Our target was a GCN5-related N-acetyltransferase, a member of an enzyme family that transfers acetyl groups from acetyl-CoA.

Target sequence: MEKRIEIRRATENDIAPIAAIGRQTFEETFSDTNTEEDMRKYISENFTEEKIAKEISGSESIFLIALHDGTAAAYMKLNTGSAQTEKQGDALEIQRLYVAASKKGMGIGRRMIASAEEIARVRGLCRIWLGVWEHNEPALAFYKKCGFRVFSSHDFVLGTDRQTDMLMEKNI

Starting binder, a 71-residue minibinder: ESFLENLRKLLEKAEELGFTESEIKELRSFFRMARAAYKKDPFEFLEYAQRFLSYFKYQLKKRGIDFEFFQ

This is the structural model for those sequences.
């Protein structure tokens, strides 16, 4: 029997669960380091409900939440217009997609991308795009399976340091 | 800041373990970008710290070293 996954636009009632997913994702990322106590302090000070609330209230950003049997499982932050992290015109940017580790492998990420595609169509936007670290092979493979293709790259330069993200897009 | 100091120590350990010049450049770049984001953008900090740890663990694995060795 297939378990129910619901994906919808987040409201102010979703601020707390969204913030919790963000904190949990951070904790899961660093769970095997010897810095756990210091990391928890950083998380409590910086991954707050107040910060999420401010972002959700922004007019050019759209938050989606995924619920699995009524429990928050994932969230996605989408940007339009000037909220986009790069100038991409009339497009929808996927800036964040976080799926709780316990909820991975259930197709939630793919379904959230399909919801983002629906939003782009309804809003008359011609494409969806995102950046992926050039060496993040699992993410690159995942987005390629979702129909995205690499169309460009972006270099982040800080002093003499250079880091490259691949820019991927899907036409709507 | 103590989390940043732990990343810096891992970078020093990479040098001691004989990571190549290009591998060290990559780790240093991630560290510096994480440091720049630390007080300004926690999601950007998370991204670059994730890249640092992912790359470091990958390079350790290539050398037959488990990351838990550095507990």
């Amino acid at each position: 029997m297939e378990k129910r996954i619901e994906i919808r636009r987040a409201t102010e009632n979703d601020i707390a669960p969204i913030a919790a997913i963000g904190r949990q994702t951070f904790e899961e990322t660093f769970s095997d380091t010897n810095t756990e106590e210091d990391m928890r302090k950083y998380i409590s000070e910086n991954f707050t409900e107040e910060k999420i609330a401010k972002e959700i209230s922004g007019s050019e950003s759209i938050f989606l939440i995924a619920l699995h049997d009524g429990t928050a499982a994932a969230y996605m932050k989408l940007n339009t217009g000037s909220a986009q992290t790069e100038k991409q015109g009339d497009a929808l940017e996927i800036q964040r997609l976080y799926v709780a580790a316990s909820k991975k492998g259930m197709g939630i990420g793919r379904r959230m991308i399909a919801s983002a595609e629906e939003i782009a169509r309804v809003r008359g936007l011609c494409r969806i795009w995102l950046g992926v670290w050039e060496h993040n092979e699992p993410a690159l493979a995942f987005y390629k399976k979702c129909g995205f293709r690499v169309f460009s790259s972006h270099d982040f330069v800080l002093g003499t340091d250079r880091q490259t993200d691949m820019l991927m897009e899907k036409n709507i | 800041e103590s989390f940043l100091e732990n990343l810096r120590k891992l970078l020093e350990k990479a040098e001691e373990l004989g990571f190549t010049e290009s591998e060290i450049k990559e780790l240093r770049s991630f560290f510096r970008m994480a440091r720049a984001a630390y007080k300004k953008d926690p999601f950007e900090f998370l991204e670059y710290a994730q890249r640092f740890l992912s790359y470091f663990k990958y390079q350790l694995k290539k050398r037959g070293i488990d990351f838990e060795f550095f507990q």

The site on the target had a helical side, rich in aromatic residues such as Phe26, Phe30, Tyr42 and nearby Phe47, and a strand side carrying Arg96, Tyr98, Trp133, Asp161, Gln163 and Asp165. Bear in mind that every structure and outcome here was computed, and none was measured. Each mutant carried one mutation in the binder and was compared with the baseline, the best design up to that point.

## Mutant 1: Glu1→Ser

We began at the binder's loose N-terminus, where Glu1 had no lasting contact with the target. Glu1→Ser scored level with the baseline and was not kept. The serine only grazed the target's Asp38, so this position probably contributed little.

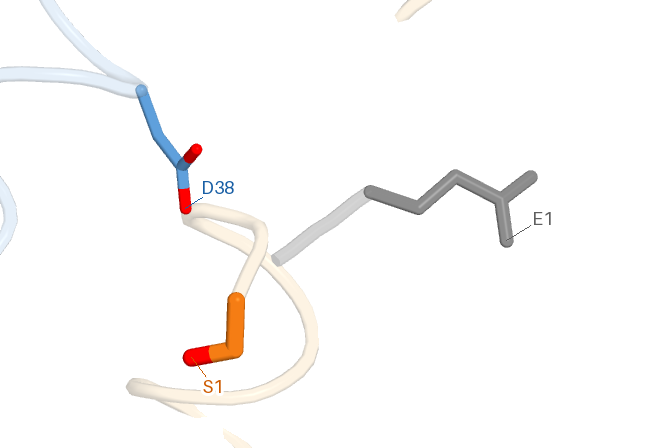
Glu1→Ser near Asp38, with the old binder laid onto the new pose, the old side chain in gray, the new one in orange and target residues in blue. Dashes in these pictures mark polar contacts in a single prediction; only those that persist from model to model count as bonds in the text.

## Mutant 2: Phe45→Tyr

Phe45, in the binder's third helix, rested against the target's Phe26 and Tyr42. Adding a hydroxyl with Phe45→Tyr was predicted to destabilize the complex. The tyrosine kept both partners and also reached Phe30. Contacts shifted elsewhere, with binder Lys39 gaining a salt bridge and binder Phe67 leaving the target's Asp32 and Thr33, but no clear cause emerged.

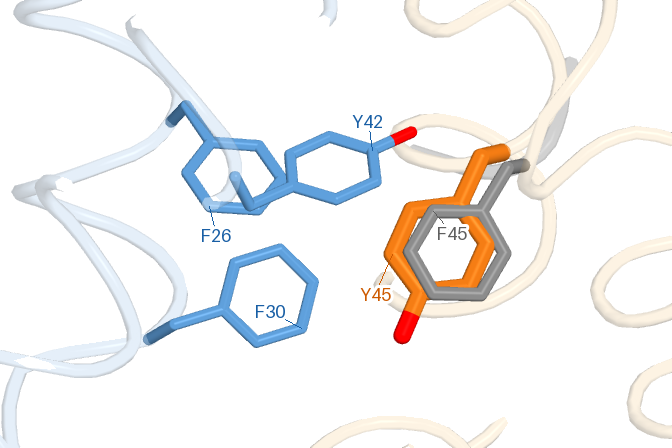
Phe45→Tyr with the target's Phe26, Phe30 and Tyr42.

## Mutant 3: Glu26→Asp

In the binder's second helix, Glu26 sat close to a like charge, the target's Glu134. Shortening it with Glu26→Asp made no appreciable difference to the prediction. The aspartate lay away from Glu134 and just brushed the target's Gln163, which suggested that the repulsion had cost little.

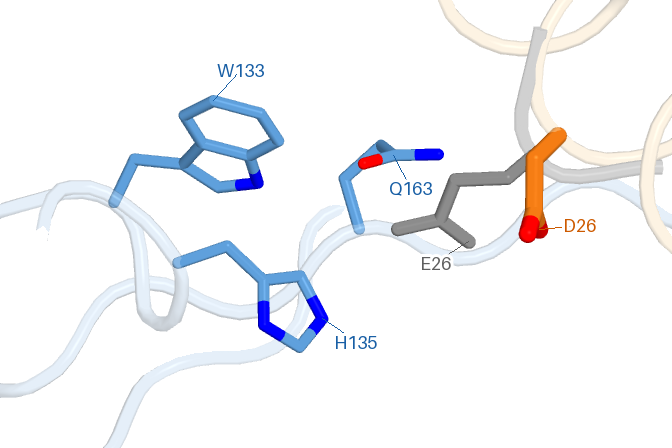
Glu26→Asp with the target's Trp133, His135 and Gln163.

## Mutant 4: Leu46→Asp

Leu46, in the third helix, nestled among the target's Phe26, Thr29 and Phe47. The Leu46→Asp mutant scored below the baseline. Of those three partners, only Phe26 remained. A short, charged side chain probably filled this greasy space poorly, and stripping water from a carboxylate is costly.

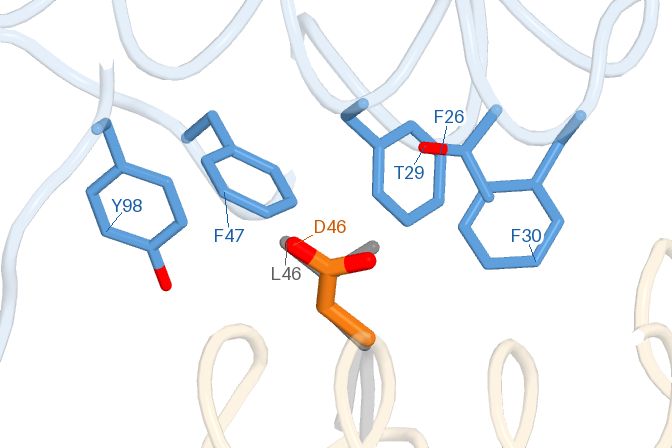
Leu46→Asp with the target's Phe26, Thr29, Phe30, Phe47 and Tyr98.

## Mutant 5: Phe67→Trp

In the binder's tail, Phe67 lay across the target's loop residues Asp32 and Thr33. With Phe67→Trp, predicted binding was essentially unchanged. The tryptophan held both contacts and added a hydrogen bond to Asp32. At such a peripheral spot, water may have offered an equally good partner.

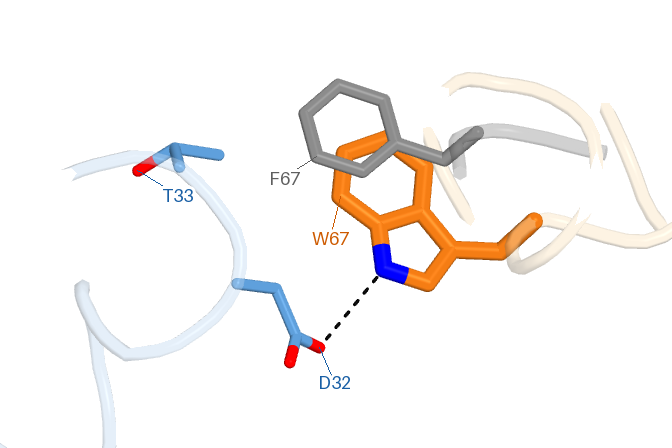
Phe67→Trp with the target's Asp32 and Thr33.

## Mutant 6: Phe45→Met

Phe45→Met replaced the ring that met the target's Phe26 and Tyr42 with a flexible chain. This was expected neither to help nor to hurt. Methionine touched the same two residues, so an aromatic ring seemed unnecessary here. We still had the starting design as our baseline.

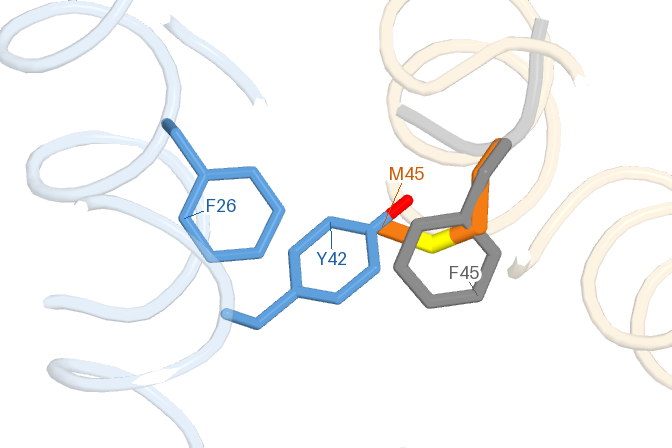
Phe45→Met with the target's Phe26 and Tyr42.

## Mutant 7: Arg51→Glu

Arg51, in the third helix, leaned on the target's Trp133 and formed a salt bridge with Asp165. Reversing its charge with Arg51→Glu sent the mutant far below the baseline. The prediction gave no reliable binding pose, so there were no new contacts to read. Most likely, glutamate both broke the salt bridge and repelled Asp165, while giving up arginine's favorable contact with the tryptophan ring.

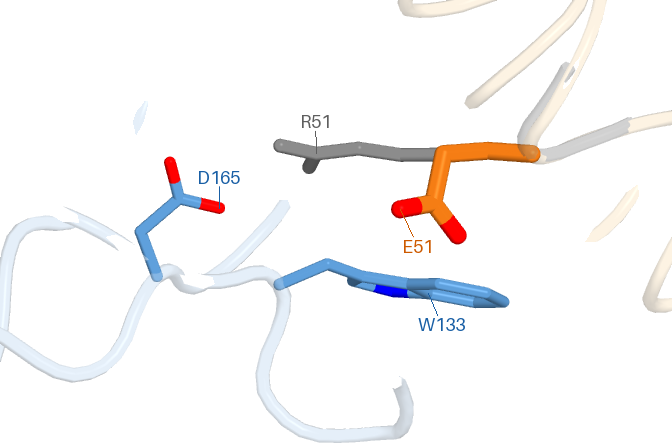
Arg51→Glu with the target's Trp133 and Asp165, the mutant laid onto the earlier design's pose.

## Mutant 8: Ala49→Glu

The small Ala49, on the same helix, touched the target's Phe30. Ala49→Glu was expected to hurt binding. Glutamate still met Phe30, but the target's Asp32 lost its salt bridge to binder Lys57 and its contact with binder Phe67. A larger, charged residue beside that ring may have pushed the neighboring loop out of reach.

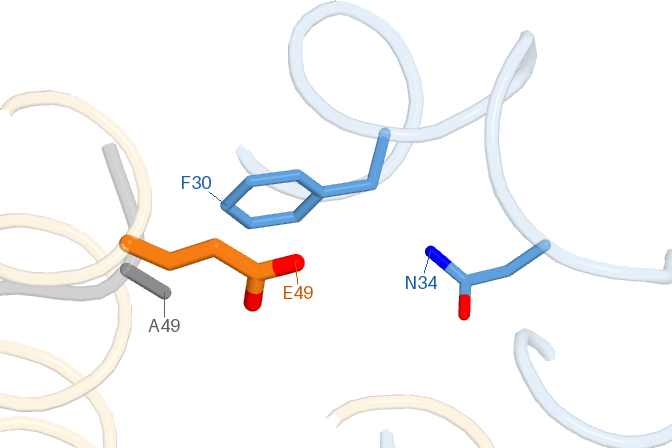
Ala49→Glu with the target's Phe30 and Asn34.

## Mutant 9: Ser29→Asn

Ser29, in the second helix, touched the target's Asp161 and Gln163 and hydrogen-bonded to the latter. Ser29→Asn came out about even with the baseline. Asparagine reproduced those interactions, although binder Met33 lost touch with the same two residues. Either small polar side chain apparently served.

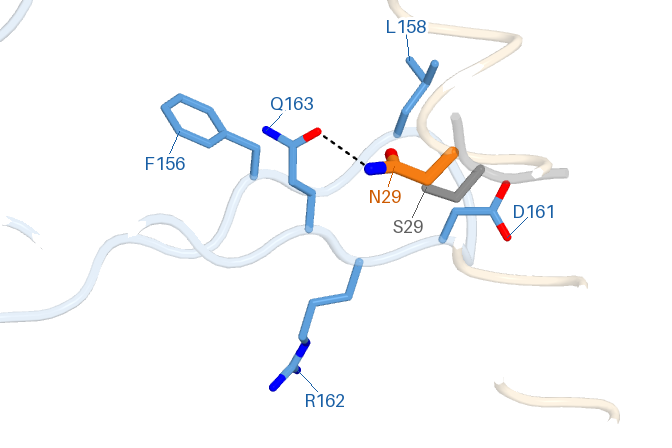
Ser29→Asn with the target's Phe156, Leu158, Asp161, Arg162 and Gln163.

## Mutant 10: Leu46→Met

Next came Leu46→Met, at the leucine that contacted the target's Phe26, Thr29 and Phe47. This mutation was predicted to stabilize the complex, and the mutant became the new baseline.

Methionine kept Phe26 and Phe47 and, in place of Thr29, reached Thr25, Phe30 and Tyr98. Elsewhere, binder Glu26 moved away from the target's Glu134, and binder Gln50 lost its hydrogen bond to Thr29. Set beside the aspartate result, this suggested a pocket that favored a nonpolar chain, particularly one long and flexible enough to fit between the rings.

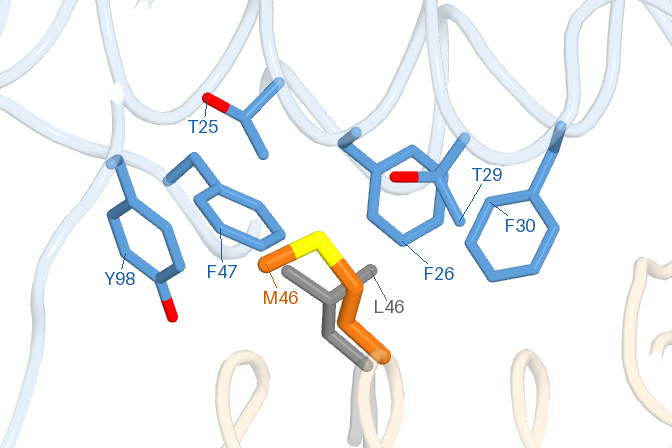
Leu46→Met with the target's Thr25, Phe26, Thr29, Phe30, Phe47 and Tyr98.

## Mutant 11: Met33→Glu

In the new baseline, Met33 of the second helix lay along the target's Leu158, Asp161, Arg162 and Gln163. Met33→Glu scored below that design. The glutamate made only glancing contact with the target's Phe156, Leu158 and Gln163, and a new hydrogen bond from binder Arg51 to Gln163 did not compensate. Lost nonpolar packing and a negative charge near Asp161 were the likely costs.

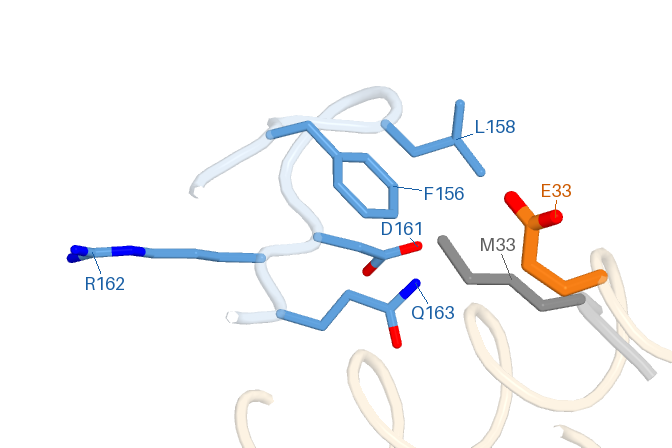
Met33→Glu with the target's Phe156, Leu158, Asp161, Arg162 and Gln163.

## Mutant 12: Phe45→Tyr

Phe45→Tyr came up again, now with Met46 next door and Phe45 still against the target's Phe26 and Tyr42. This time it was predicted to be neutral, and it was not kept. Tyrosine held the same two partners, and the earlier losses elsewhere did not recur. The effect of the hydroxyl may have depended on its surroundings, but it helped in neither setting.

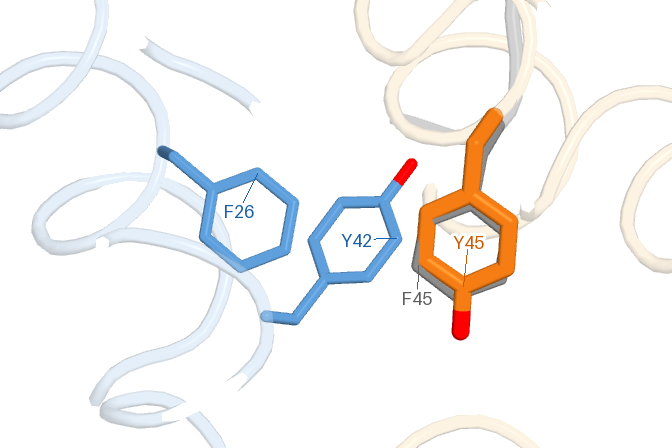
Phe45→Tyr with the target's Phe26 and Tyr42.

## Mutant 13: Phe43→His

Phe43, early in the third helix, sat against the target's Phe47, Arg96 and Tyr98. The Phe43→His mutant scored above the baseline and replaced it, carrying Met46 along.

Histidine retained all three contacts and added hydrogen bonds to Arg96 and Tyr98. Binder Gln71 also reached the target's Asn34, while binder Pro42 lost the target's Lys51. The gain probably arose because histidine offered a flat ring for packing along with nitrogens for polar neighbors that phenylalanine could not satisfy.

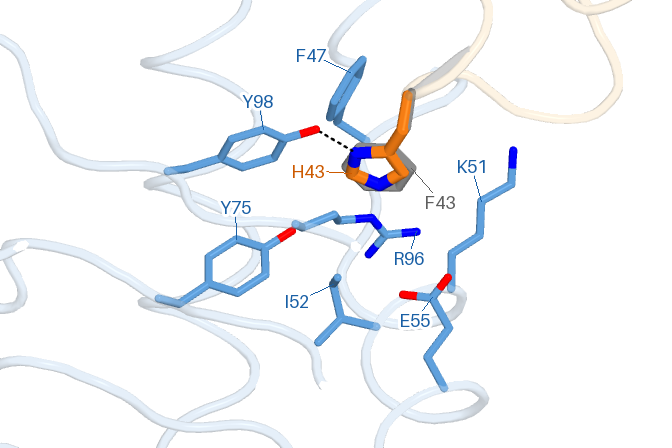
Phe43→His with target residues including Phe47, Tyr75, Arg96 and Tyr98.

## Mutant 14: Met33→Phe

Met33→Phe put a ring where methionine touched the target's Leu158, Asp161, Arg162 and Gln163. The predicted stability of the complex hardly moved, so the baseline stood. Phenylalanine kept those partners and added the target's Phe156 and Val157, yet the wider contact brought no evident benefit.

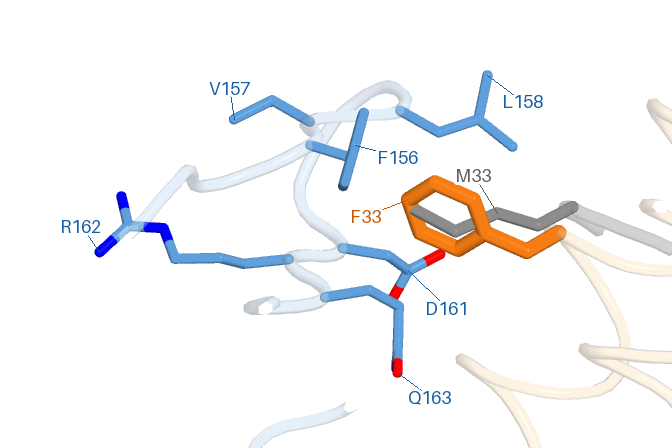
Met33→Phe with the target's Phe156, Val157, Leu158, Asp161, Arg162 and Gln163.

## Mutant 15: Met33→Leu

Met33→Leu set a shorter, branched chain against that same patch, from the target's Leu158 to Gln163. It scored on a par with the baseline and was not adopted. Leucine touched only the target's Phe156 and Gln163. Since methionine, phenylalanine and leucine all served and glutamate fared worse, nonpolar character seemed to matter more than shape.

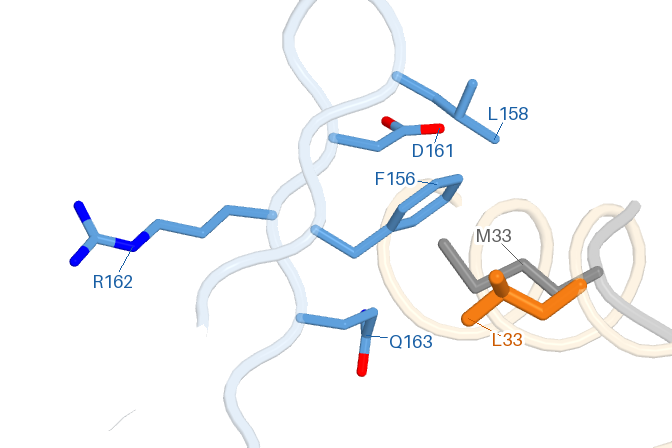
Met33→Leu with the target's Phe156, Leu158, Asp161, Arg162 and Gln163.

## What the target favored

The best design was mutant 13, which combined Leu46→Met and Phe43→His. It scored far above the starting binder, with a confidently predicted interface.

Final sequence: ESFLENLRKLLEKAEELGFTESEIKELRSFFRMARAAYKKDPHEFMEYAQRFLSYFKYQLKKRGIDFEFFQ

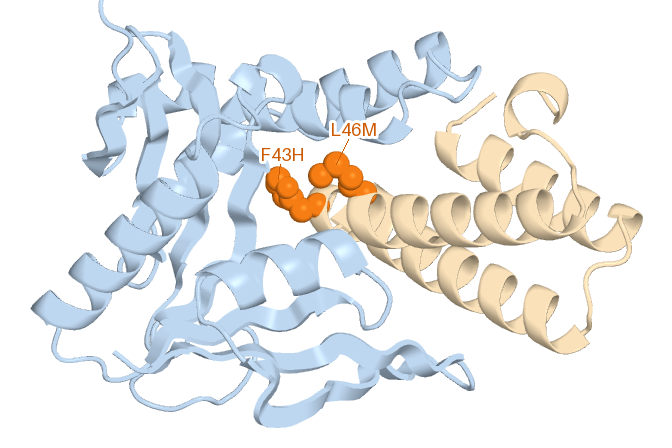
The final complex, with the target in pale blue, the binder in pale orange and the side chains that differ from the start as orange spheres.

So what should you take away? The predictions favored an interface built around the binder's third helix. That meant a flexible nonpolar methionine at 46 among the target's aromatic rings, a hydrogen-bonding histidine at 43 facing Arg96 and Tyr98, and arginine at 51 against Trp133 and Asp165. Binder position 45 accepted phenylalanine or methionine, and alanine was preferred to glutamate at 49.

On the binder's second helix, the predictions favored a nonpolar residue at 33 and accepted serine or asparagine at 29. Salt bridges from binder Arg32 to the target's Asp161 and from binder Lys57 to its Asp32 were present too, though neither was tested directly. The mutations tried at binder positions 1, 26 and 67 mattered little.

The clearest thing to avoid was negative charge within the interface. Acidic side chains at binder positions 33, 46 and 49 were each predicted to weaken binding, and one at 51 was expected to hurt most of all.